Client: How does an antibody grip a site where exposed hydrophobic side chains sit among acidic ones, largely on loops? The target is a DUF3081 family protein from Vibrio.

Target sequence: MSYKIDPNDIQHTYDLVMSRGIPTEHGRVLDGVEARVDCGDYEVYLRGYGAQVKMRGHNSYHVDYAEQALRDDFLRRVAAMAK

Starting antibody Fv: VH: EVQLQESGPSLVKPSQTLSLTCSVTGDSVYYFLWSWIRKFPGNKLEYMGYIYSEEDKYYHPSLKSRISITRDTSKNQYYLQLNSVTTEDTATYYCARELLEYWGQGTSVTVSS VL: DIVLTQSPATLSVTPGDSVSLSCRASQSDDATVHWYQQKSHESPRLLIKYVPYSTSGIPSRFSGSGSGTDFTLSINSVETEDFGMYFCQQLDPLVLTFGGGTKLEIK

Here is the predicted structure of the unmutated complex.
Amino acid sequence: MSYKIDPNDIQHTYDLVMSRGIPTEHGRVLDGVEARVDCGDYEVYLRGYGAQVKMRGHNSYHVDYAEQALRDDFLRRVAAMAK
Amino acid sequence: EVQLQESGPSLVKPSQTLSLTCSVTGDSVYYFLWSWIRKFPGNKLEYMGYIYSEEDKYYHPSLKSRISITRDTSKNQYYLQLNSVTTEDTATYYCARELLEYWGQGTSVTVSS
Amino acid sequence: DIVLTQSPATLSVTPGDSVSLSCRASQSDDATVHWYQQKSHESPRLLIKYVPYSTSGIPSRFSGSGSGTDFTLSINSVETEDFGMYFCQQLDPLVLTFGGGTKLEIK
Repeated sequence: MSYKIDPNDIQHTYDLVMSRGIPTEHGRVLDGVEARVDCGDYEVYLRGYGAQVKMRGHNSYHVDYAEQALRDDFLRRVAAMAK
Repeated sequence: EVQLQESGPSLVKPSQTLSLTCSVTGDSVYYFLWSWIRKFPGNKLEYMGYIYSEEDKYYHPSLKSRISITRDTSKNQYYLQLNSVTTEDTATYYCARELLEYWGQGTSVTVSS
Repeated sequence: DIVLTQSPATLSVTPGDSVSLSCRASQSDDATVHWYQQKSHESPRLLIKYVPYSTSGIPSRFSGSGSGTDFTLSINSVETEDFGMYFCQQLDPLVLTFGGGTKLEIK
């Protein structure tokens, strides 16, 4: 079954990586998770471990991934970082 | 635990290319941001650059014309190549992960005729 | 470009003294600094990440403070193991830069 992430964790991790990550051309990176500033119409853009998530508002998020296992691993890492 | 170890020549002649290897255990070089830093005689540190992915690398502007950072995920290693070295490139070279919380032991490189 | 100026260049103290090391940025932005300790013949060690937060395993006598252009590393009651070089580093989105260092040595 697909892992269901709390949207608040997506936001918290984005804020964490933007405040504590190493600056890159497109954002910041912390613990292998990249927070991107080129969000377009989204407010949050995170990527890493073969997956990415973009979020608009608090409930409208979309995940791109190469494989289901990578999706779930990435989202669990995002959630763990938010705590 | 994450461990990093630098390897490569200790002596390089001017105008040659310096090539160093960082061997990583405990983490995959594919997923993290990996840095090269050097310390000159006189205790000045310079952040040389990083590799995060093939499309996301950073090189210090003063080095941009002659530096290359690459990785090999199958060997879990990443590399520094510095072309056209001069005696001013004599330094101790360190590899490090992301926020520089894990550093290699450093490798001393002398550029001399 | 941001230049980090550390002062003093050398600080001679007796074990037990409390000291402050200065790191000043040439221009203000919202970035903060990290502090590293480097003892002779060792690799640098991260002490303070994102002033004021300590990294795991760092003695409580080390603390960081400051914002804007002015940052300080404080060492309360210096111990003999604390002698060595101290560097600040700013995470600037354009340039990752180090200060020139402060040498903490026994008086």

Consultant: It has to cover the greasy surface while accommodating nearby charges and backbone groups. All structures and binding effects here are computed, not measured. Numbering is sequential along each chain.

Client: Heavy-chain Ser53 has no consistent target contact. Does leucine in its place hurt or help?

Consultant: Neither, by prediction. Leucine only grazes target Glu34 and Arg47, and heavy-chain Leu33 loses target Val29, so there seems little to gain. The starting design remains the template, our best so far.

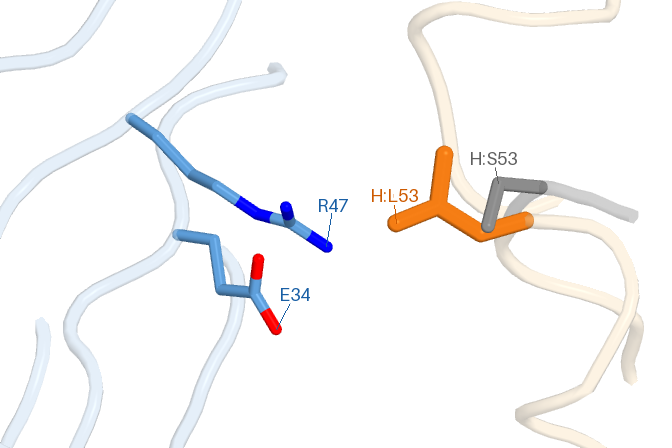
Leucine (orange) in place of heavy-chain Ser53 (gray), with target Glu34 and Arg47 (blue). Only one of the repeated predictions is pictured each time, with dashes for its possible hydrogen bonds; the description keeps to bonds found in a majority of the models.

Client: Heavy-chain Glu98 hydrogen-bonds to the backbone of target Asp31 and Gly32, close to Asp31's negative charge. Which way does binding move with lysine there?

Consultant: Downward in the model, with no reliable placement. Those backbone bonds may matter more than relieving the repulsion.

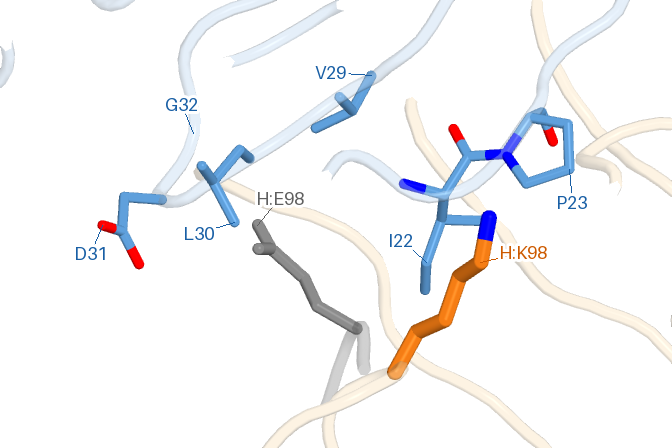
Lysine in place of heavy-chain Glu98, overlaid on the template's pose near target Asp31 and Gly32.

Client: Heavy-chain Leu99 rests against target Ile22 and Leu30. Could isoleucine give a tighter hold?

Consultant: Yes, a tighter predicted hold, and this becomes the template. Isoleucine packs against Leu30 alone, so the contacts don't explain the gain.

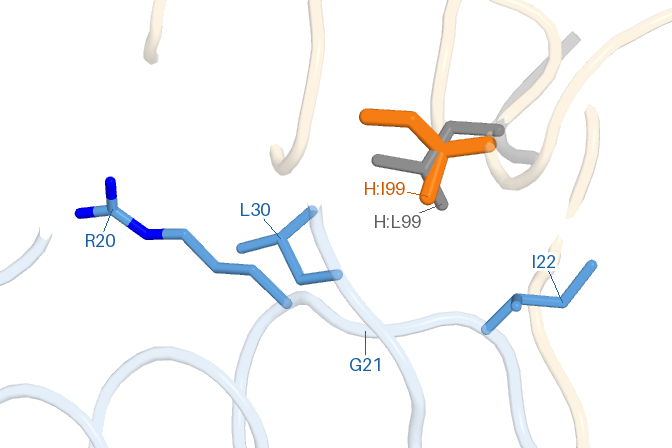
Isoleucine in place of heavy-chain Leu99, with target Ile22 and Leu30.

Client: Take arginine in place of heavy-chain Tyr31, tyrosines in place of heavy-chain Phe32 and Asp56, and phenylalanine in place of light-chain Leu91. Both original rings touch target Tyr49, and Phe32 also covers target Asp31 and Gly32. Asp56 lies near target Glu34, while Leu91 skims the loop around target Pro23. Is affinity enhanced?

Consultant: No, predicted affinity is greatly diminished. No dependable complex emerges, and no single swap can be blamed.

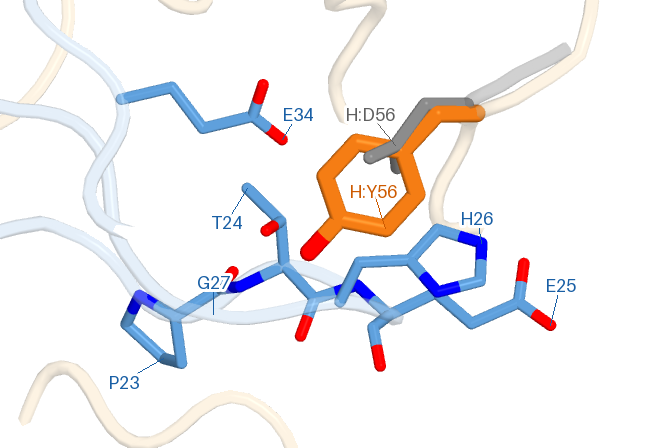
Tyrosine in place of heavy-chain Asp56, overlaid on the template's pose near target Glu25 and Glu34.

Client: Light-chain Asp92 just brushes target Pro23. True or false: tyrosine there changes binding very little.

Consultant: False; modelled binding deteriorates sharply, and the arrangement becomes uncertain. So faint an original contact doesn't explain the loss.

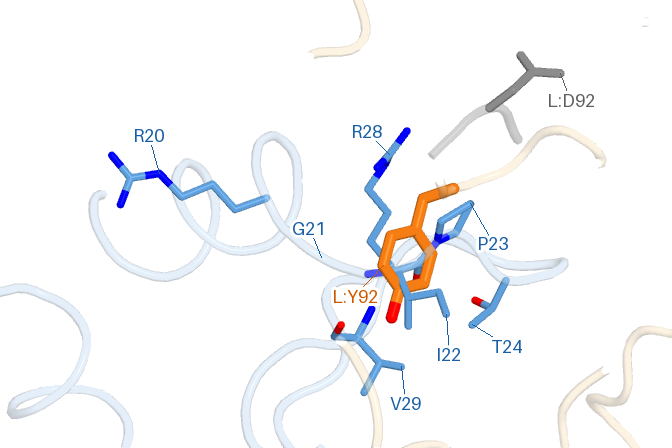
Tyrosine in place of light-chain Asp92, overlaid on the template's pose near target Pro23.

Client: Heavy-chain Tyr31 lies against target Tyr49. Does glutamate in its place hurt or help?

Consultant: It is predicted to hurt badly, leaving no trustworthy fit. It probably sacrifices aromatic packing while adding negative charge to an acidic neighbourhood.

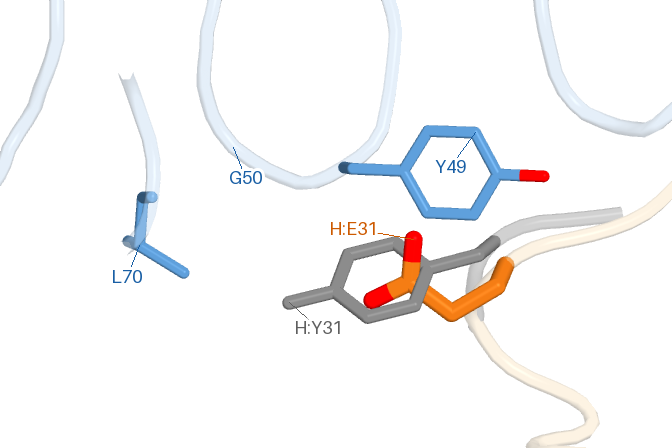
Glutamate in place of heavy-chain Tyr31, overlaid on the template's pose near target Tyr49 and Leu70.

Client: Consider alanine, histidine and glutamine in place of heavy-chain Tyr31, Asp56 and Glu98, plus methionine in place of light-chain Asp92. Their target neighbours are, respectively, Tyr49, Glu34, the Asp31–Gly32 backbone and, faintly, Pro23. Which way does binding go?

Consultant: Steeply downward, by prediction, with no settled placement. Losing the Tyr31 ring may contribute, but this design cannot separate the swaps.

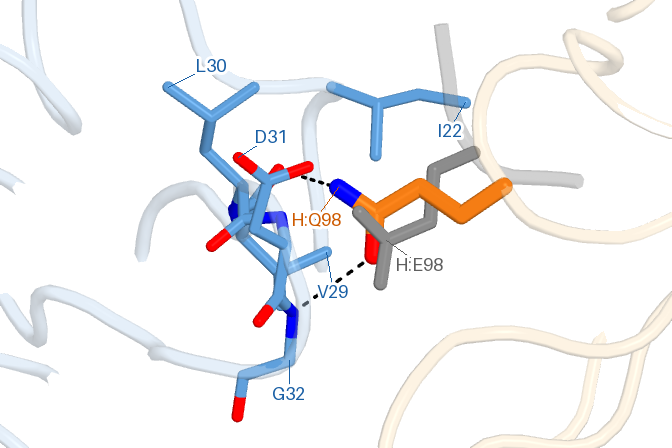
Glutamine in place of heavy-chain Glu98, with target Asp31 and Gly32.

Client: Light-chain Pro93 sits against target Pro23. Could leucine tighten the hold?

Consultant: No, a much looser hold is expected, and its contacts cannot be assigned. Perhaps a branched side chain fits poorly here.

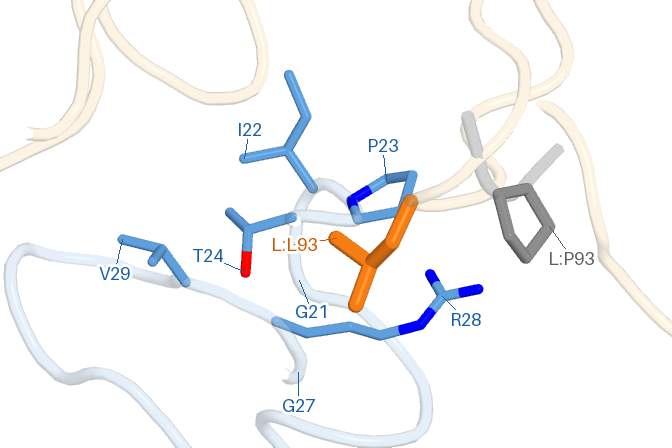
Leucine in place of light-chain Pro93, overlaid on the template's pose near target Pro23 and Arg28.

Client: Heavy-chain Tyr52 covers target Val29 and Glu34. Does aspartate there enhance affinity?

Consultant: No, computed affinity is much diminished, without a convincing complex. Aspartate likely leaves Val29 uncovered and repels Glu34.

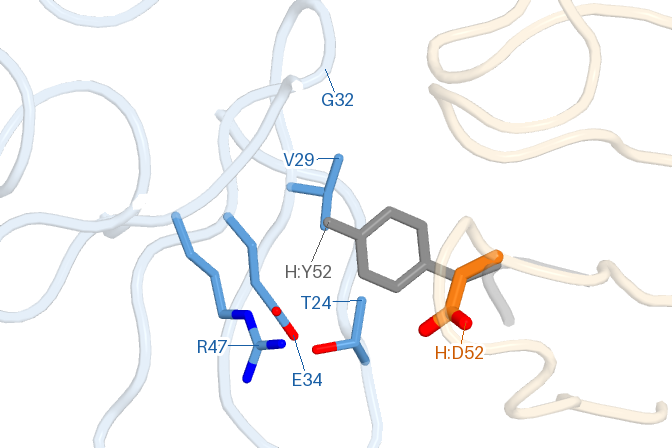
Aspartate in place of heavy-chain Tyr52, with target Val29 and Glu34.

Client: Now take asparagines in place of heavy-chain Phe32 and Arg97, and tryptophans in place of heavy-chain Ile99 and light-chain Tyr50. On the target, Phe32 touches Asp31, Gly32 and Tyr49; Arg97 forms a salt bridge with Asp31; Ile99 meets Leu30; and Tyr50 lies along Arg20, bonding to its backbone. True or false: binding changes very little.

Consultant: False; predicted binding deteriorates severely, with no clear docking position. Several contacts are at stake together, so the cause is unresolved.

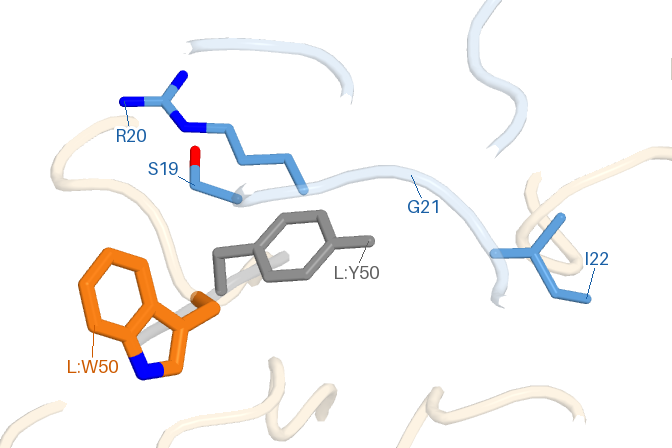
Tryptophan in place of light-chain Tyr50, overlaid on the template's pose near target Arg20.

Client: Heavy-chain Tyr50 leans on target Thr24. Does phenylalanine hurt or help?

Consultant: It hurts in the model. The ring touches target Ile22 and Thr24, and heavy-chain Asp56 approaches target Thr24 through His26. However, heavy-chain Arg97 loses its salt bridge and heavy-chain Ile99 loses target Leu30. The hydroxyl may help keep the interface aligned.

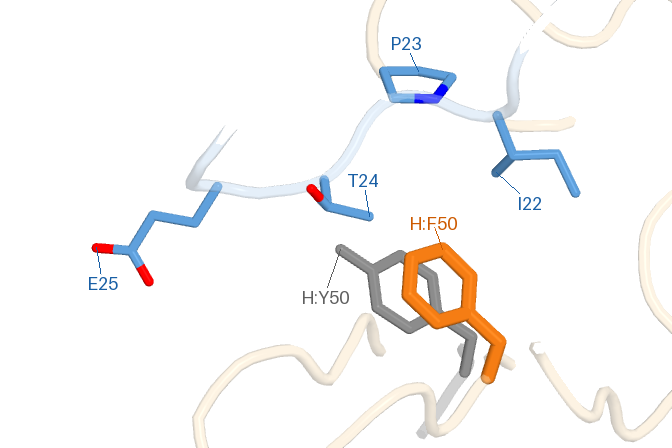
Phenylalanine in place of heavy-chain Tyr50, with target Ile22 and Thr24.

Client: Heavy-chain Ser28 makes no lasting target contact. Which way does leucine move binding?

Consultant: Strongly upward, by prediction, making this the template. Leucine has no regular contact either. Elsewhere, heavy-chain Asp56 settles against target Glu25 and bonds to its backbone despite their like charges, while light-chain Tyr50 loses its backbone bond and heavy-chain Leu33 loses target Val29. An indirect effect on loop shape is plausible, but the contacts don't establish it.

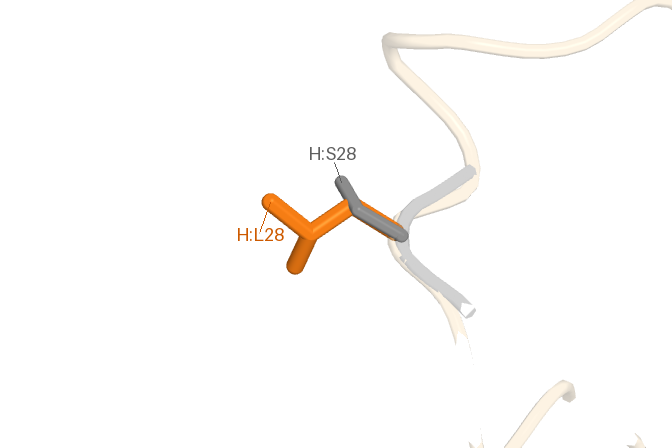
Leucine in place of heavy-chain Ser28, with no target residue close enough to draw.

Client: Consider valine in place of heavy-chain Tyr30, with glutamate, tyrosine and phenylalanine in place of light-chain Tyr53, Asp92 and Leu94. Tyr53 touches and hydrogen-bonds to target Arg20, Asp92 grazes target Pro23, and the others lack stable contacts. Is affinity enhanced?

Consultant: Yes, predicted affinity is enhanced, and all four swaps enter the template. Glu53 forms a salt bridge with Arg20, Tyr92 and Phe94 brush Pro23, and Val30 has no regular partner. Heavy-chain Leu33 regains target Val29 and light-chain Tyr50 its backbone bond, though some packing against target Leu30 and Ile22 goes. The salt bridge may help, but nothing isolates it. Tyr92, very damaging alone in an earlier template, is tolerated in this company.

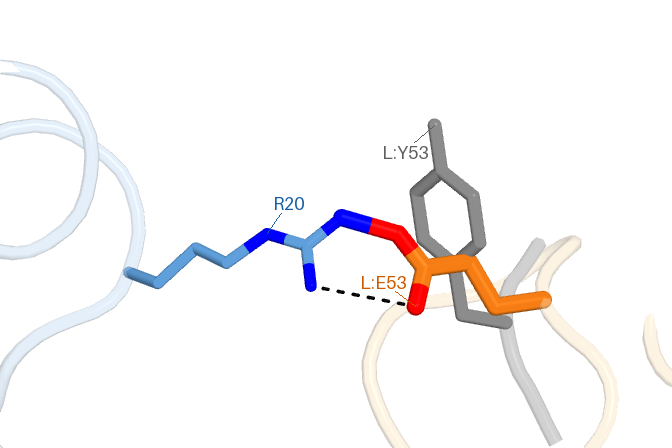
Glutamate in place of light-chain Tyr53, with target Arg20.

Client: Light-chain Pro93 still meets target Pro23. True or false: glutamine there changes binding very little.

Consultant: True, as modelled, so the template stays. Glutamine skims target Pro23 and Arg28, while light-chain Leu91 and Phe94 take over packing against Pro23 from light-chain Leu96. A flexible polar side chain may allow an adjustment that leucine does not.

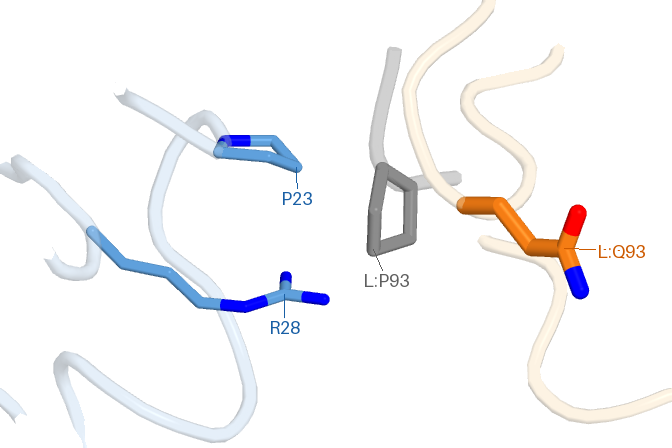
Glutamine in place of light-chain Pro93, with target Pro23 and Arg28.

Client: Heavy-chain Asp56 bonds to target Glu25's backbone, near the charges of target Glu25 and Glu34. Does histidine hurt or help?

Consultant: It hurts predicted binding greatly, and no credible complex results. A compact hydrogen-bond acceptor may be worth the repulsion.

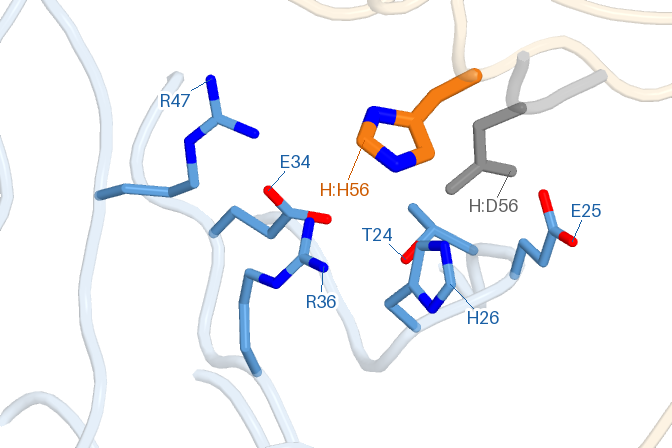
Histidine in place of heavy-chain Asp56, with target Glu25 and Glu34.

Client: With histidine in place of heavy-chain Tyr52, which covers target Val29 and Glu34, which way does binding go?

Consultant: No directional change is predicted, and the template stands. Histidine keeps both contacts, while heavy-chain Asp56 shifts from target Glu25 to Thr24. Given aspartate's result at position 52, a ring seems to be what matters.

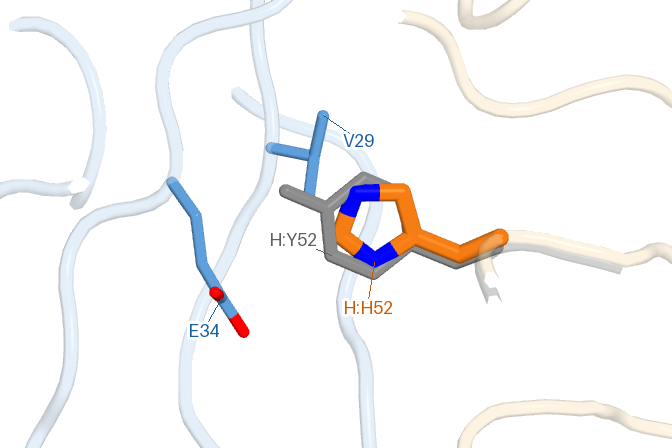
Histidine in place of heavy-chain Tyr52, with target Val29 and Glu34.

Client: Take phenylalanine, arginine and aspartate in place of heavy-chain Tyr31, Tyr50 and Glu98, plus leucine in place of light-chain Tyr50. The originals engage, respectively, target Tyr49, Ile22 through Thr24, Asp31 and Gly32, and Arg20. Could the hold tighten?

Consultant: No, the computed hold is far looser, with the placement unresolved. Three of the replaced residues bond to target backbone, which may matter, but their shares are unknown.

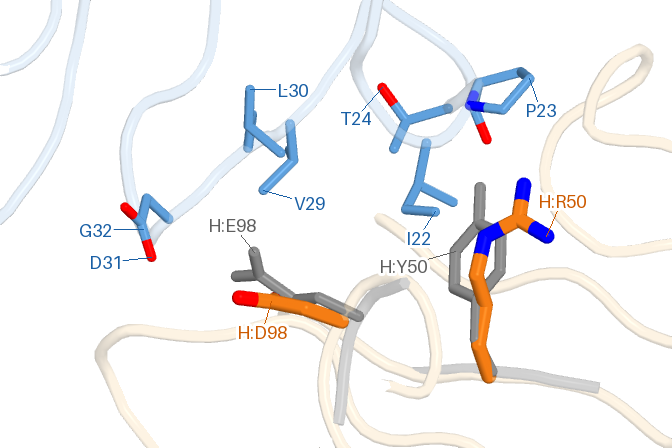
Aspartate and arginine in place of heavy-chain Glu98 and Tyr50, overlaid on the template's pose near target Thr24, Asp31 and Gly32.

Client: Which design is best overall?

Consultant: The one carrying heavy-chain Leu28, Val30 and Ile99 with light-chain Glu53, Tyr92 and Phe94. It is predicted to bind far better than the start, with a confidently modelled interface.

Its sequence: VH: EVQLQESGPSLVKPSQTLSLTCSVTGDLVVYFLWSWIRKFPGNKLEYMGYIYSEEDKYYHPSLKSRISITRDTSKNQYYLQLNSVTTEDTATYYCAREILEYWGQGTSVTVSS VL: DIVLTQSPATLSVTPGDSVSLSCRASQSDDATVHWYQQKSHESPRLLIKYVPESTSGIPSRFSGSGSGTDFTLSINSVETEDFGMYFCQQLYPFVLTFGGGTKLEIK

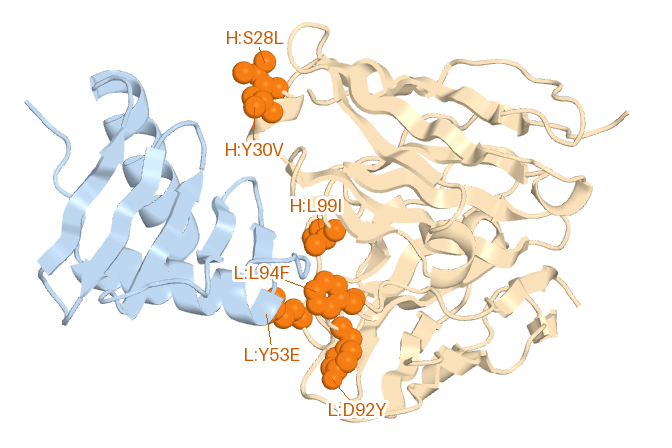
The final complex, with the target pale blue, the binder pale orange and the changed side chains as orange spheres.

Client: So what does this target want from a binder?

Consultant: The predictions favor heavy-chain rings at 31 and 32 over target Tyr49, tyrosine or histidine at 52 over target Val29, and tyrosine at 50 beside target Thr24. Aliphatic heavy-chain Leu33 and Ile99 and light-chain Leu91 cover target Ile22, while light-chain Pro93 and Leu96 meet target Pro23. Away from the contact surface, leucine is favored at heavy-chain 28.

For polar contacts, they favor heavy-chain Asp56 and Glu98 bonding to target backbone, heavy-chain Arg97 pairing with target Asp31, and light-chain Tyr50 and Glu53 holding target Arg20. They disfavor acids at heavy-chain 31 and 52, leucine at light-chain 93, and trading away a backbone-bonding acid merely because a like charge is near.